# Designing a minibinder against MntR

The target is the transcriptional regulator MntR from Halomonadaceae, possibly a single domain of it. The binding site is mostly helical, with many acidic side chains, a hydrophobic patch and a short loop.

Target sequence: MTTLSRSAIFDNKREAQKNELQEDYVEMIAHLIQERGEARISDLAELFGVSSAAVNGAITRLKKDGLAHSAPYRSVFLTEEGEELAKKCTSRHELVVNFLLCLGVSRDNAEKDAEGLEHYLSNESLSCLRKFVDKKDKLNITKIK

Starting binder, 72 residues in three helices: QLSPADRRLIRRAYRNARRLYKRYRRGEISREELTELLRRMFRFVVRLLGGEADPEDEREFLEYVERLAREQ

Modelled complex:
């Protein structure tokens, strides 16, 4: 038998999709708090194009994972862990975009492709991408001399 | 001029609209529900970007979504 079974492959795909949704919510909550001072359930429902019930379900999961807390007036705030995750997601997105830019991909496509890739990259891959991007920056600085 | 955060917001709005379109294609929501949800999404995103939803731009967005709903 291979190291991966059919069941394990499907579980990995489902886990990645769960992580993507959870991270999308955390980032959007952080964005709304930054731009408007609060993240309301109705605002998230409008952004995601889903019912308030679906948003409440997603928030319940975030609360269970220690990433969010309910707030007055049907709003949500992030825990310290949730804020850290939001920053990690933004930093990861920027890293993947910068990597693709280094390869010569246009900014529009780099941002589009990063949205599709970033949630599926292992920590090992991200570490290698970081080293690659940092090395290119050092080489560019040397060439400016 | 769009910040990186604004560009990410817009891209996610398109992804969410595409997810709504798939739900409509599967019969999970009606065309009327799709249109209303897309209208609300569009207006909210425009406000987040610091703009105001122009009825003409909203109409164009809804027409775009309707065109997608008729294409294979």
């Amino acid at each position: 038998m291979t190291t991966l079974s059919r069941s394990a492959i499907f579980d990995n795909k489902r886990e990645a999709q769960k992580n993507e949704l959870q991270e999308d919510y955390v980032e959007m909550i952080a964005h709304l708090i930054q731009e408007r001072g609060e993240a309301r359930i109705s605002d998230l429902a409008e952004l995601f194009g889903v019912s308030s019930a679906a948003v409440n379900g997603a928030i319940t999961r975030l609360k269970k994972d220690g990433l969010a807390h309910s707030a007055p007036y049907r709003s949500v705030f992030l825990t310290e862990e949730g804020e850290e995750l939001a920053k990690k997601c933004t930093s990861r997105h920027e890293l993947v975009v910068n990597f693709l830019l280094c390869l010569g991909v246009s900014r529009d496509n780099a941002e589009k492709d990063a949205e599709g890739l970033e949630h599926y990259l292992s920590n090992e891959s991200l570490s290698c991408l970081r080293k690659f991007v940092d090395k290119k920056d050092k080489l560019n600085i040397t060439k400016i001399k | 001029q769009l910040s990186p955060a604004d560009r990410r917001l817009i891209r996610r709005a398109y992804r969410n609209a595409r997810r709504l379109y798939k739900r409509y294609r599967r019969g999970e929501i009606s065309r009327e529900e799709l249109t209303e949800l897309l209208r609300r999404m569009f207006r909210f995103v425009v406000r987040l970007l610091g703009g105001e939803a122009d009825p003409e731009d909203e109409r164009e967005f809804l027409e775009y979504v309707e065109r997608l709903a008729r294409e294979q």

Structures and effects on binding are all computed, not measured, and reflect how a structure prediction model judges the interface. Each step changes the binder and is compared with the running best.

## 1. R7K

R7K is predicted to leave binding about the same, so the starting design remains the running best. In binder helix 1, R7 forms salt bridges with target D108 and E111, while the shorter lysine makes no steady contact. Those bridges appear dispensable.

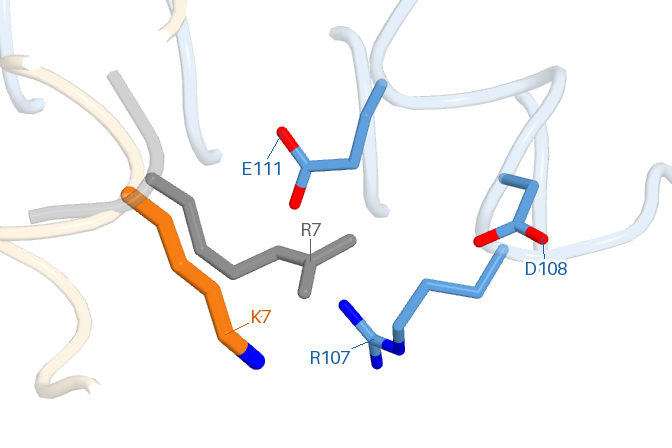
R7K near target R107, D108 and E111, with the old side chain gray, the new one orange and target residues blue. These views use one predicted model apiece and draw its polar contacts as dashes; the discussion ignores those that don't recur across predictions.

## 2. R8D and L20H

Together, R8D and L20H are expected to hurt and are dropped. Binder R8 pairs with target E27, E115 and E118, and L20 rests on target G49. The variant cannot be placed confidently. Aspartate among glutamates plausibly causes repulsion, though the histidine may contribute.

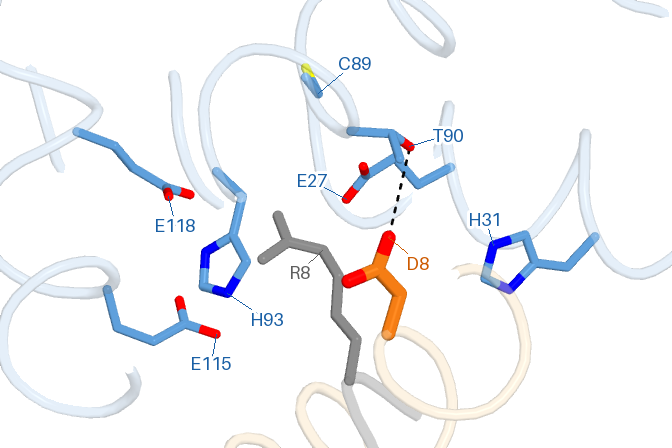
R8D with target E27, H93, E115 and E118.

## 3. M41L and F44Y

M41L and F44Y, both in helix 2, are predicted to destabilize the complex severely, so neither stays. Binder M41 only grazes the target, whereas F44 lies against target L32, R36, D43, E46 and L47. No reliable pose emerges. Tyrosine's hydroxyl may fit poorly here, but neither change is tested alone.

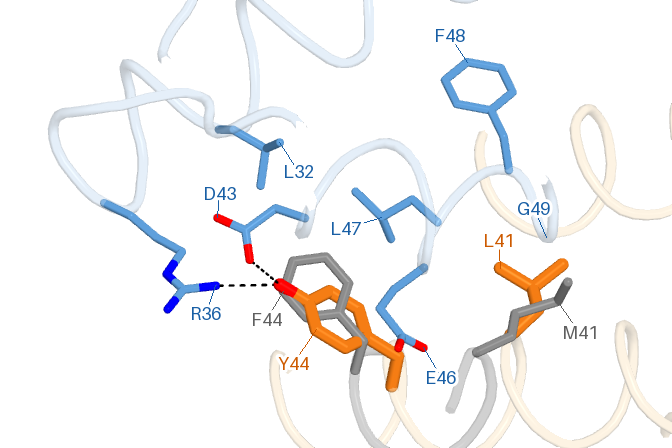
F44Y and M41L with target L32, R36, D43, E46 and L47.

## 4. D6A and L68D

With D6A and L68D the modelled interaction gets stronger, and this becomes the running best. Neither position, in helices 1 and 3 respectively, touches the target steadily before or after. The contacts do not explain the gain or show which change matters.

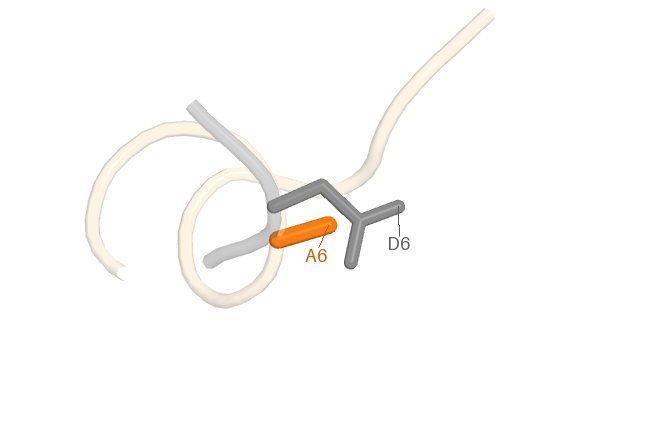
D6A, with no target residue close enough to draw.

## 5. L20E and F44L

The predicted effect of L20E with F44L is strongly negative, and both are discarded. Binder position 20 loses its packing on target G49. Leucine at 44 keeps target D43 and L47 but loses L32, R36 and E46. Either loss could matter, as could adding negative charge near an acidic surface.

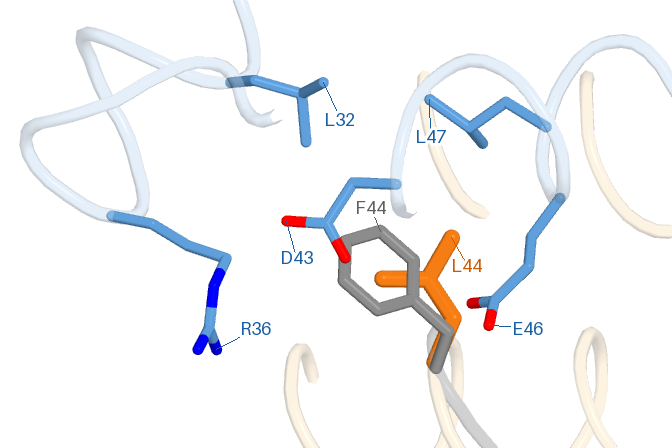
F44L with target L32, R36, D43, E46 and L47.

## 6. R8H and R40H

R8H with R40H makes no appreciable difference to predicted binding, and the running best stands. Binder H8 trades the arginine's salt bridges for packing on target H31, while H40 settles against target E46. Position 8 seems able to do without arginine, though gains and losses may cancel.

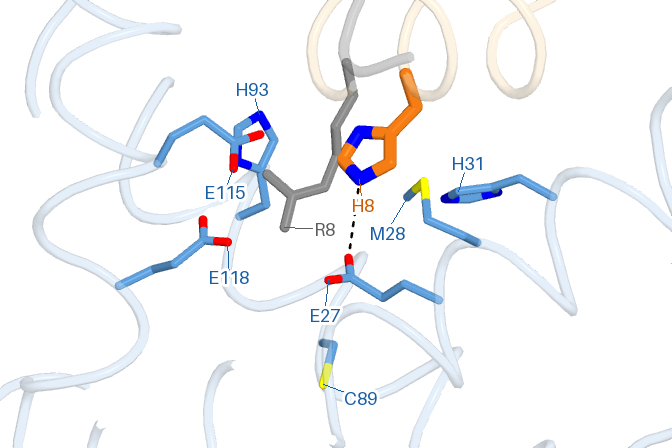
R8H with target E27, H31, H93, E115 and E118.

## 7. R7W and N16R

Combining R7W and N16R is predicted to impair binding greatly, and the pair is set aside. Binder R7 sits by target R107 and E111, while N16 hydrogen-bonds to the backbone of target L47 and packs against F48. Both replacements are larger, but the variant's placement is too uncertain to reveal any clash.

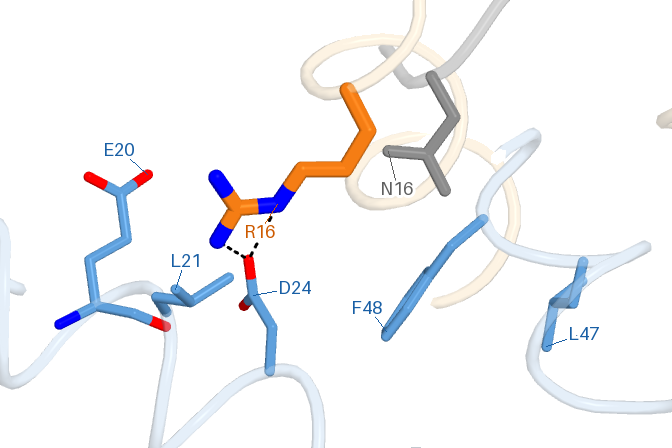
N16R with target D24, L47 and F48.

## 8. L20S and L48F

L20S and L48F weaken the modelled interaction and are not kept. Binder S20 swaps packing on target G49 for a hydrogen bond to its backbone. F48, in binder helix 2, retains target L32, E35 and R36 and adds H31. The new contacts do not explain the decline, although serine offers less nonpolar surface than leucine.

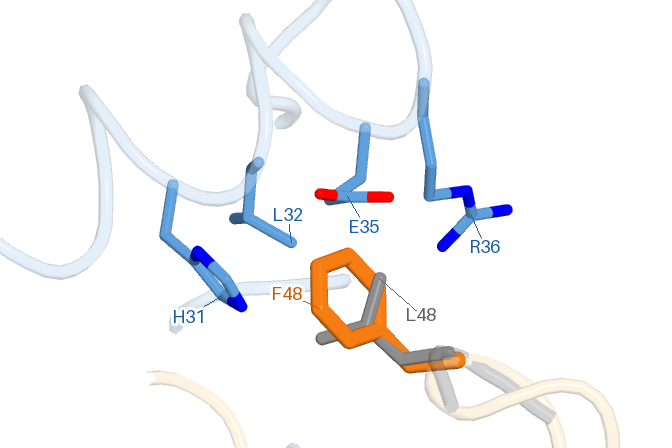
L48F with target H31, L32, E35 and R36.

## 9. F44I

F44I is predicted to stabilize the complex and joins the running best. Isoleucine gives up target L32 and R36 but keeps D43, E46 and L47, while binder L48 gains packing on L47 and binder R40 on E46. Its compact, branched shape may let helix 2 seat better. Leucine misses E46 in step 5, although L20E clouds that comparison.

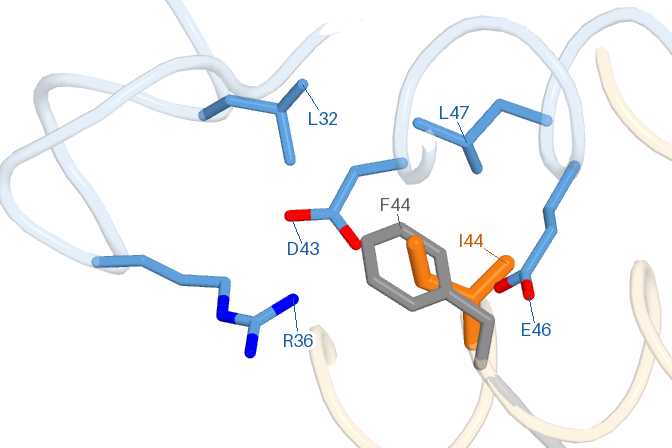
F44I with target L32, R36, D43, E46 and L47.

## 10. R7K and L9H

R7K with L9H is expected to hurt badly, so the running best is unchanged. Binder R7 bridges to target D108 and E111, and L9 packs on target M28; the variant has no dependable pose. Since R7K alone is neutral in the starting design, suspicion falls on polar histidine replacing leucine against the methionine.

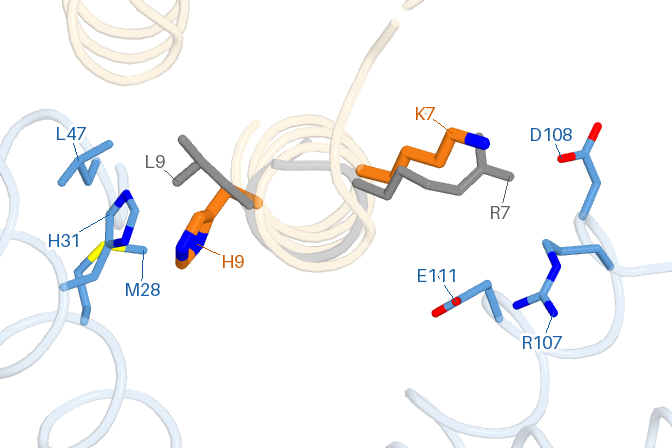
L9H and R7K with target M28, H31, D108 and E111.

## 11. N16R

On its own, N16R has a roughly neutral predicted effect and is not adopted. The binder loses its hydrogen bond to the backbone of target L47, but arginine keeps F48, reaches M28 and forms a salt bridge with D24. This looks like an even trade. It also points to R7W as the likelier problem in step 7, although that design lacks F44I.

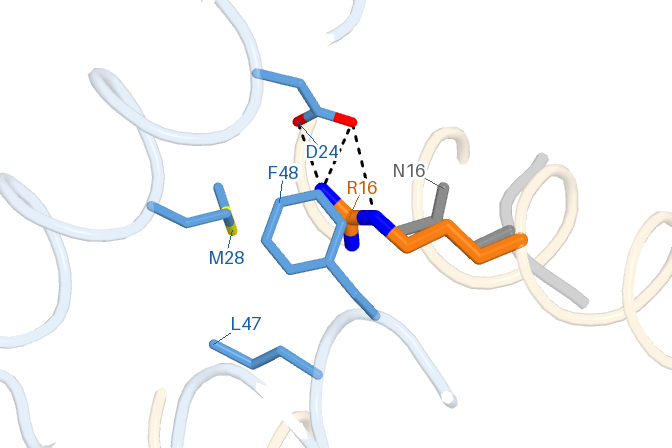
N16R with target D24, M28, L47 and F48.

## 12. L9Y and R15H

The modelled interaction gets much weaker with L9Y and R15H, and both are dropped. Binder L9 lies on target M28, and R15 pairs with target E20, D24 and E115. The new complex cannot be modelled confidently. Tyrosine may suit M28 poorly, and short, mostly neutral histidine is unlikely to replace those salt bridges.

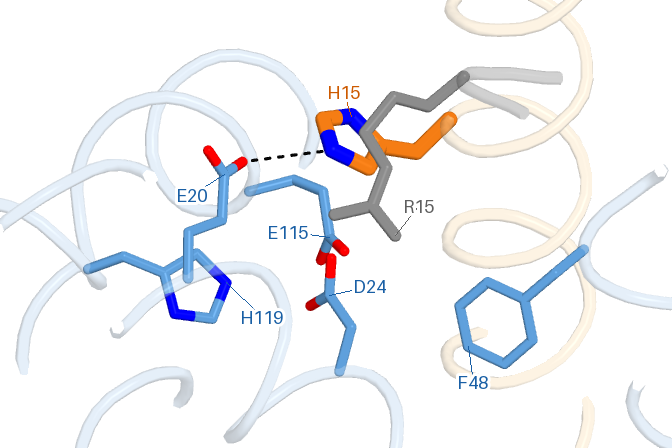
R15H with target E20, D24 and E115.

## 13. L20M

L20M is predicted to impair binding, so leucine stays. Methionine still rests on target G49, and elsewhere binder R11 loses a hydrogen bond to the backbone of target D108. The local contacts give no clear reason. Every replacement tried at 20 belongs to a design with weaker predicted binding, suggesting that leucine's shape suits this loop.

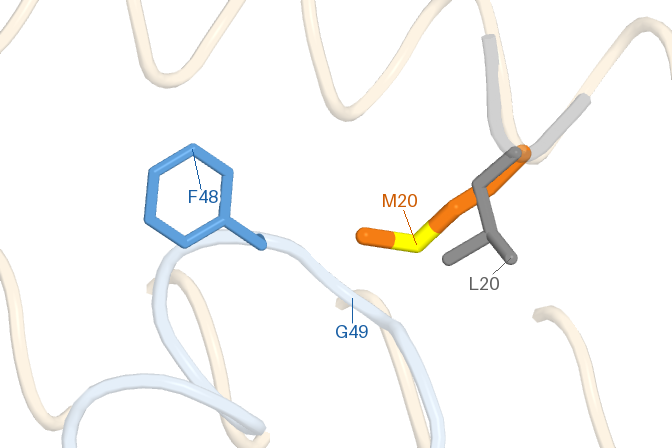
L20M with target F48 and G49.

## 14. R12M and E60A

R12M and E60A are expected to help, and both enter the running best. Binder R12 forms salt bridges with target D24, E27 and E115; methionine instead packs against E27, M28 and H31. Binder R11 also gains a hydrogen bond to target H93. Nonpolar packing may be worth more here than charge pairing. Position 60, in helix 3, makes no steady contact either way, but its contribution cannot be excluded.

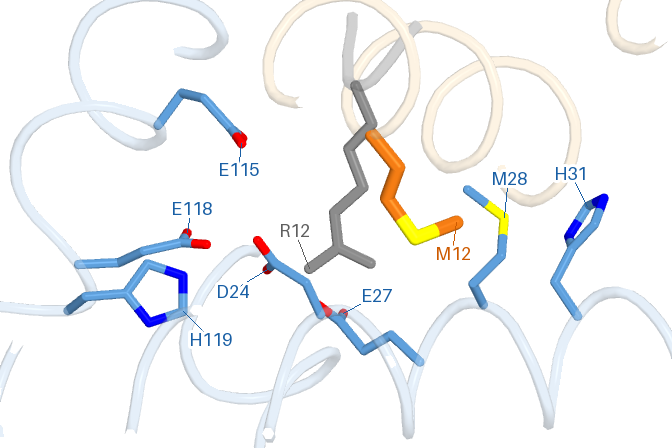
R12M with target D24, E27, M28, H31 and E115.

## 15. L37H and L48Q

For L37H with L48Q, the predicted effect is sharply negative, and neither is retained. In binder helix 2, L37 touches target G49, and L48 covers target L32, R36 and L47. With no trustworthy pose for the variant, the likely explanation is that polar side chains spoil one or both of these hydrophobic contacts.

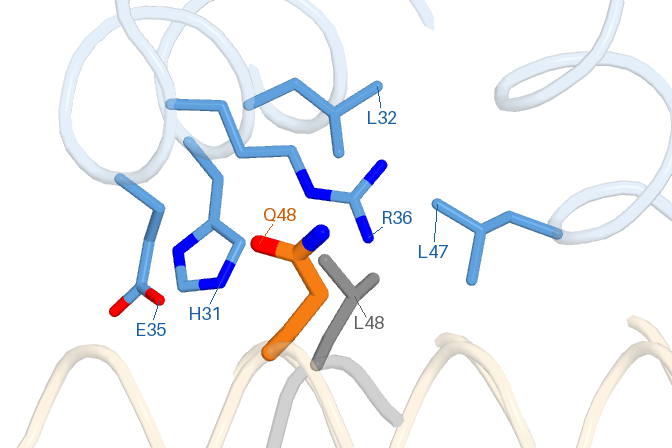
L48Q with target L32, R36 and L47.

## 16. N16G

N16G is predicted to destabilize the complex greatly and is discarded. Glycine loses the hydrogen bond to the backbone of target L47 and only brushes L47 and F48. Arginine also lacks that bond yet is tolerated, so lost packing, or glycine's tendency to loosen a helix, is the better explanation.

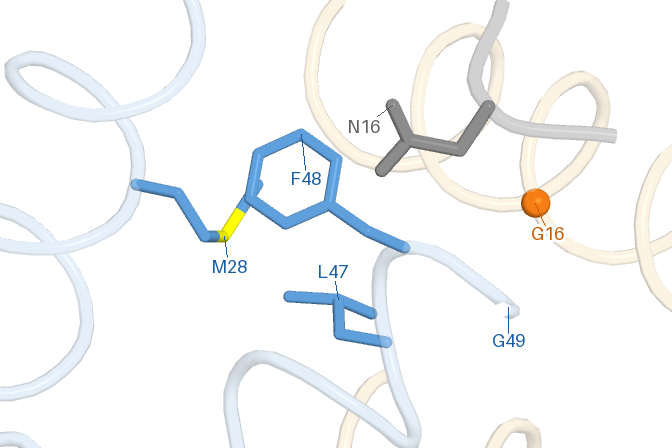
N16G with target L47, F48 and G49.

## 17. A5V and R19S

A5V and R19S, both in helix 1, are expected to hurt considerably and are left out. Valine packs on target H31, Q34 and E35, where alanine hardly makes contact. Serine loses the arginine's salt bridge with target D24 and its packing on L21. That loss may dominate, or valine may nudge the helix, since binder R11 also leaves target H93.

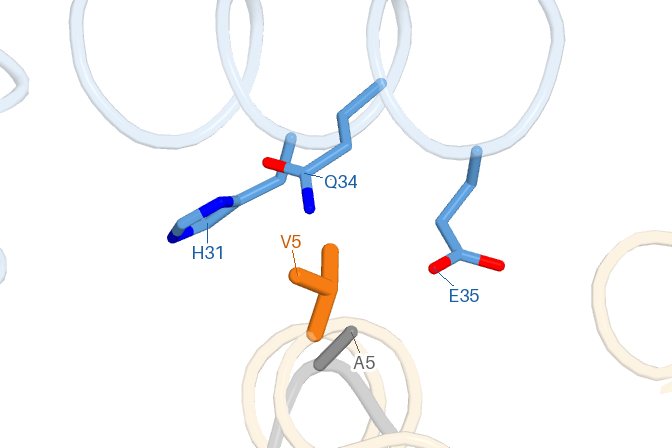
A5V with target H31, Q34 and E35.

## 18. R23K

R23K makes the modelled interaction weaker, so arginine stays. Binder R23, in helix 1, skims target G49 and V50, and lysine skims only V50. Binder N16 also loses packing on target L47, but such small shifts do not clearly explain the result.

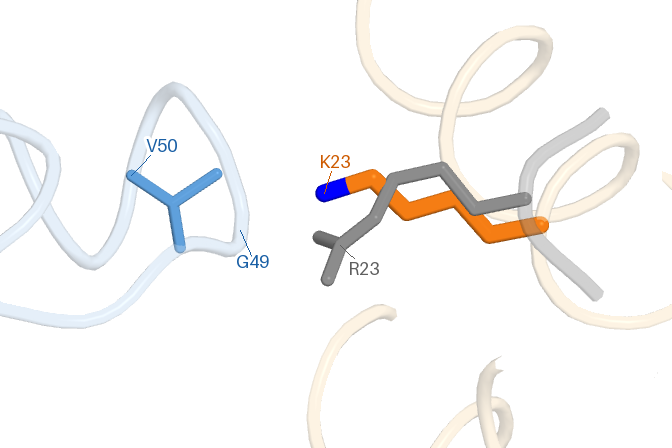
R23K with target G49 and V50.

## The resulting design

The best design overall comes from step 14 and carries D6A, R12M, F44I, E60A and L68D. It is predicted to bind far better than the start, with a confidently modelled interface. In this model, binder D68 forms a salt bridge with target K112, a contact not seen in step 4.

Final sequence: QLSPAARRLIRMAYRNARRLYKRYRRGEISREELTELLRRMFRIVVRLLGGEADPEDERAFLEYVERDAREQ

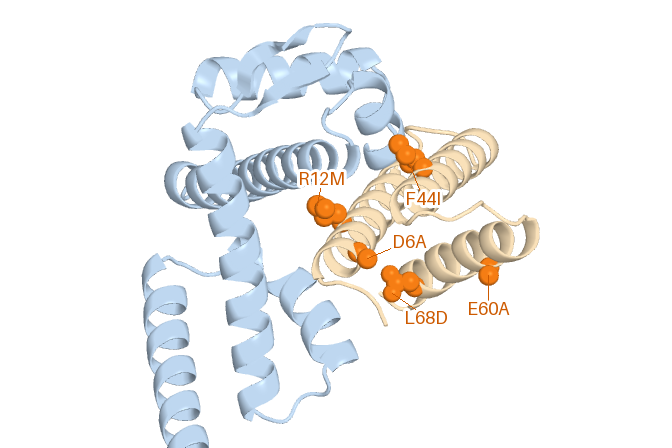
The final complex, with the target pale blue, the binder pale orange and side chains that differ from the start as orange spheres.

## What this target wants

The predictions favor a hydrophobic center bordered by positive charge. On binder helix 1, L9 and M12 cover target M28 and H31, while R11, R15 and R19 reach the acidic residues D24, E115 and E118 between them. Position 16 needs a side chain that packs on target F48, and asparagine or arginine serves. Leucine is preferred at 20, against target G49.

On helix 2, the predictions favor isoleucine at 44 and leucine at 48 around target L47, with L37 beside the loop. The clearest things to avoid are glycine at 16, methionine at 20 and lysine at 23. Paired changes also argue, less certainly, against polar replacements for the interface leucines, aspartate at 8, tryptophan at 7, tyrosine at 44 and removing arginine from 15 or 19. Not every salt bridge needs preserving, as designs lacking those from 7, 8 or 12 are predicted to bind as well or better.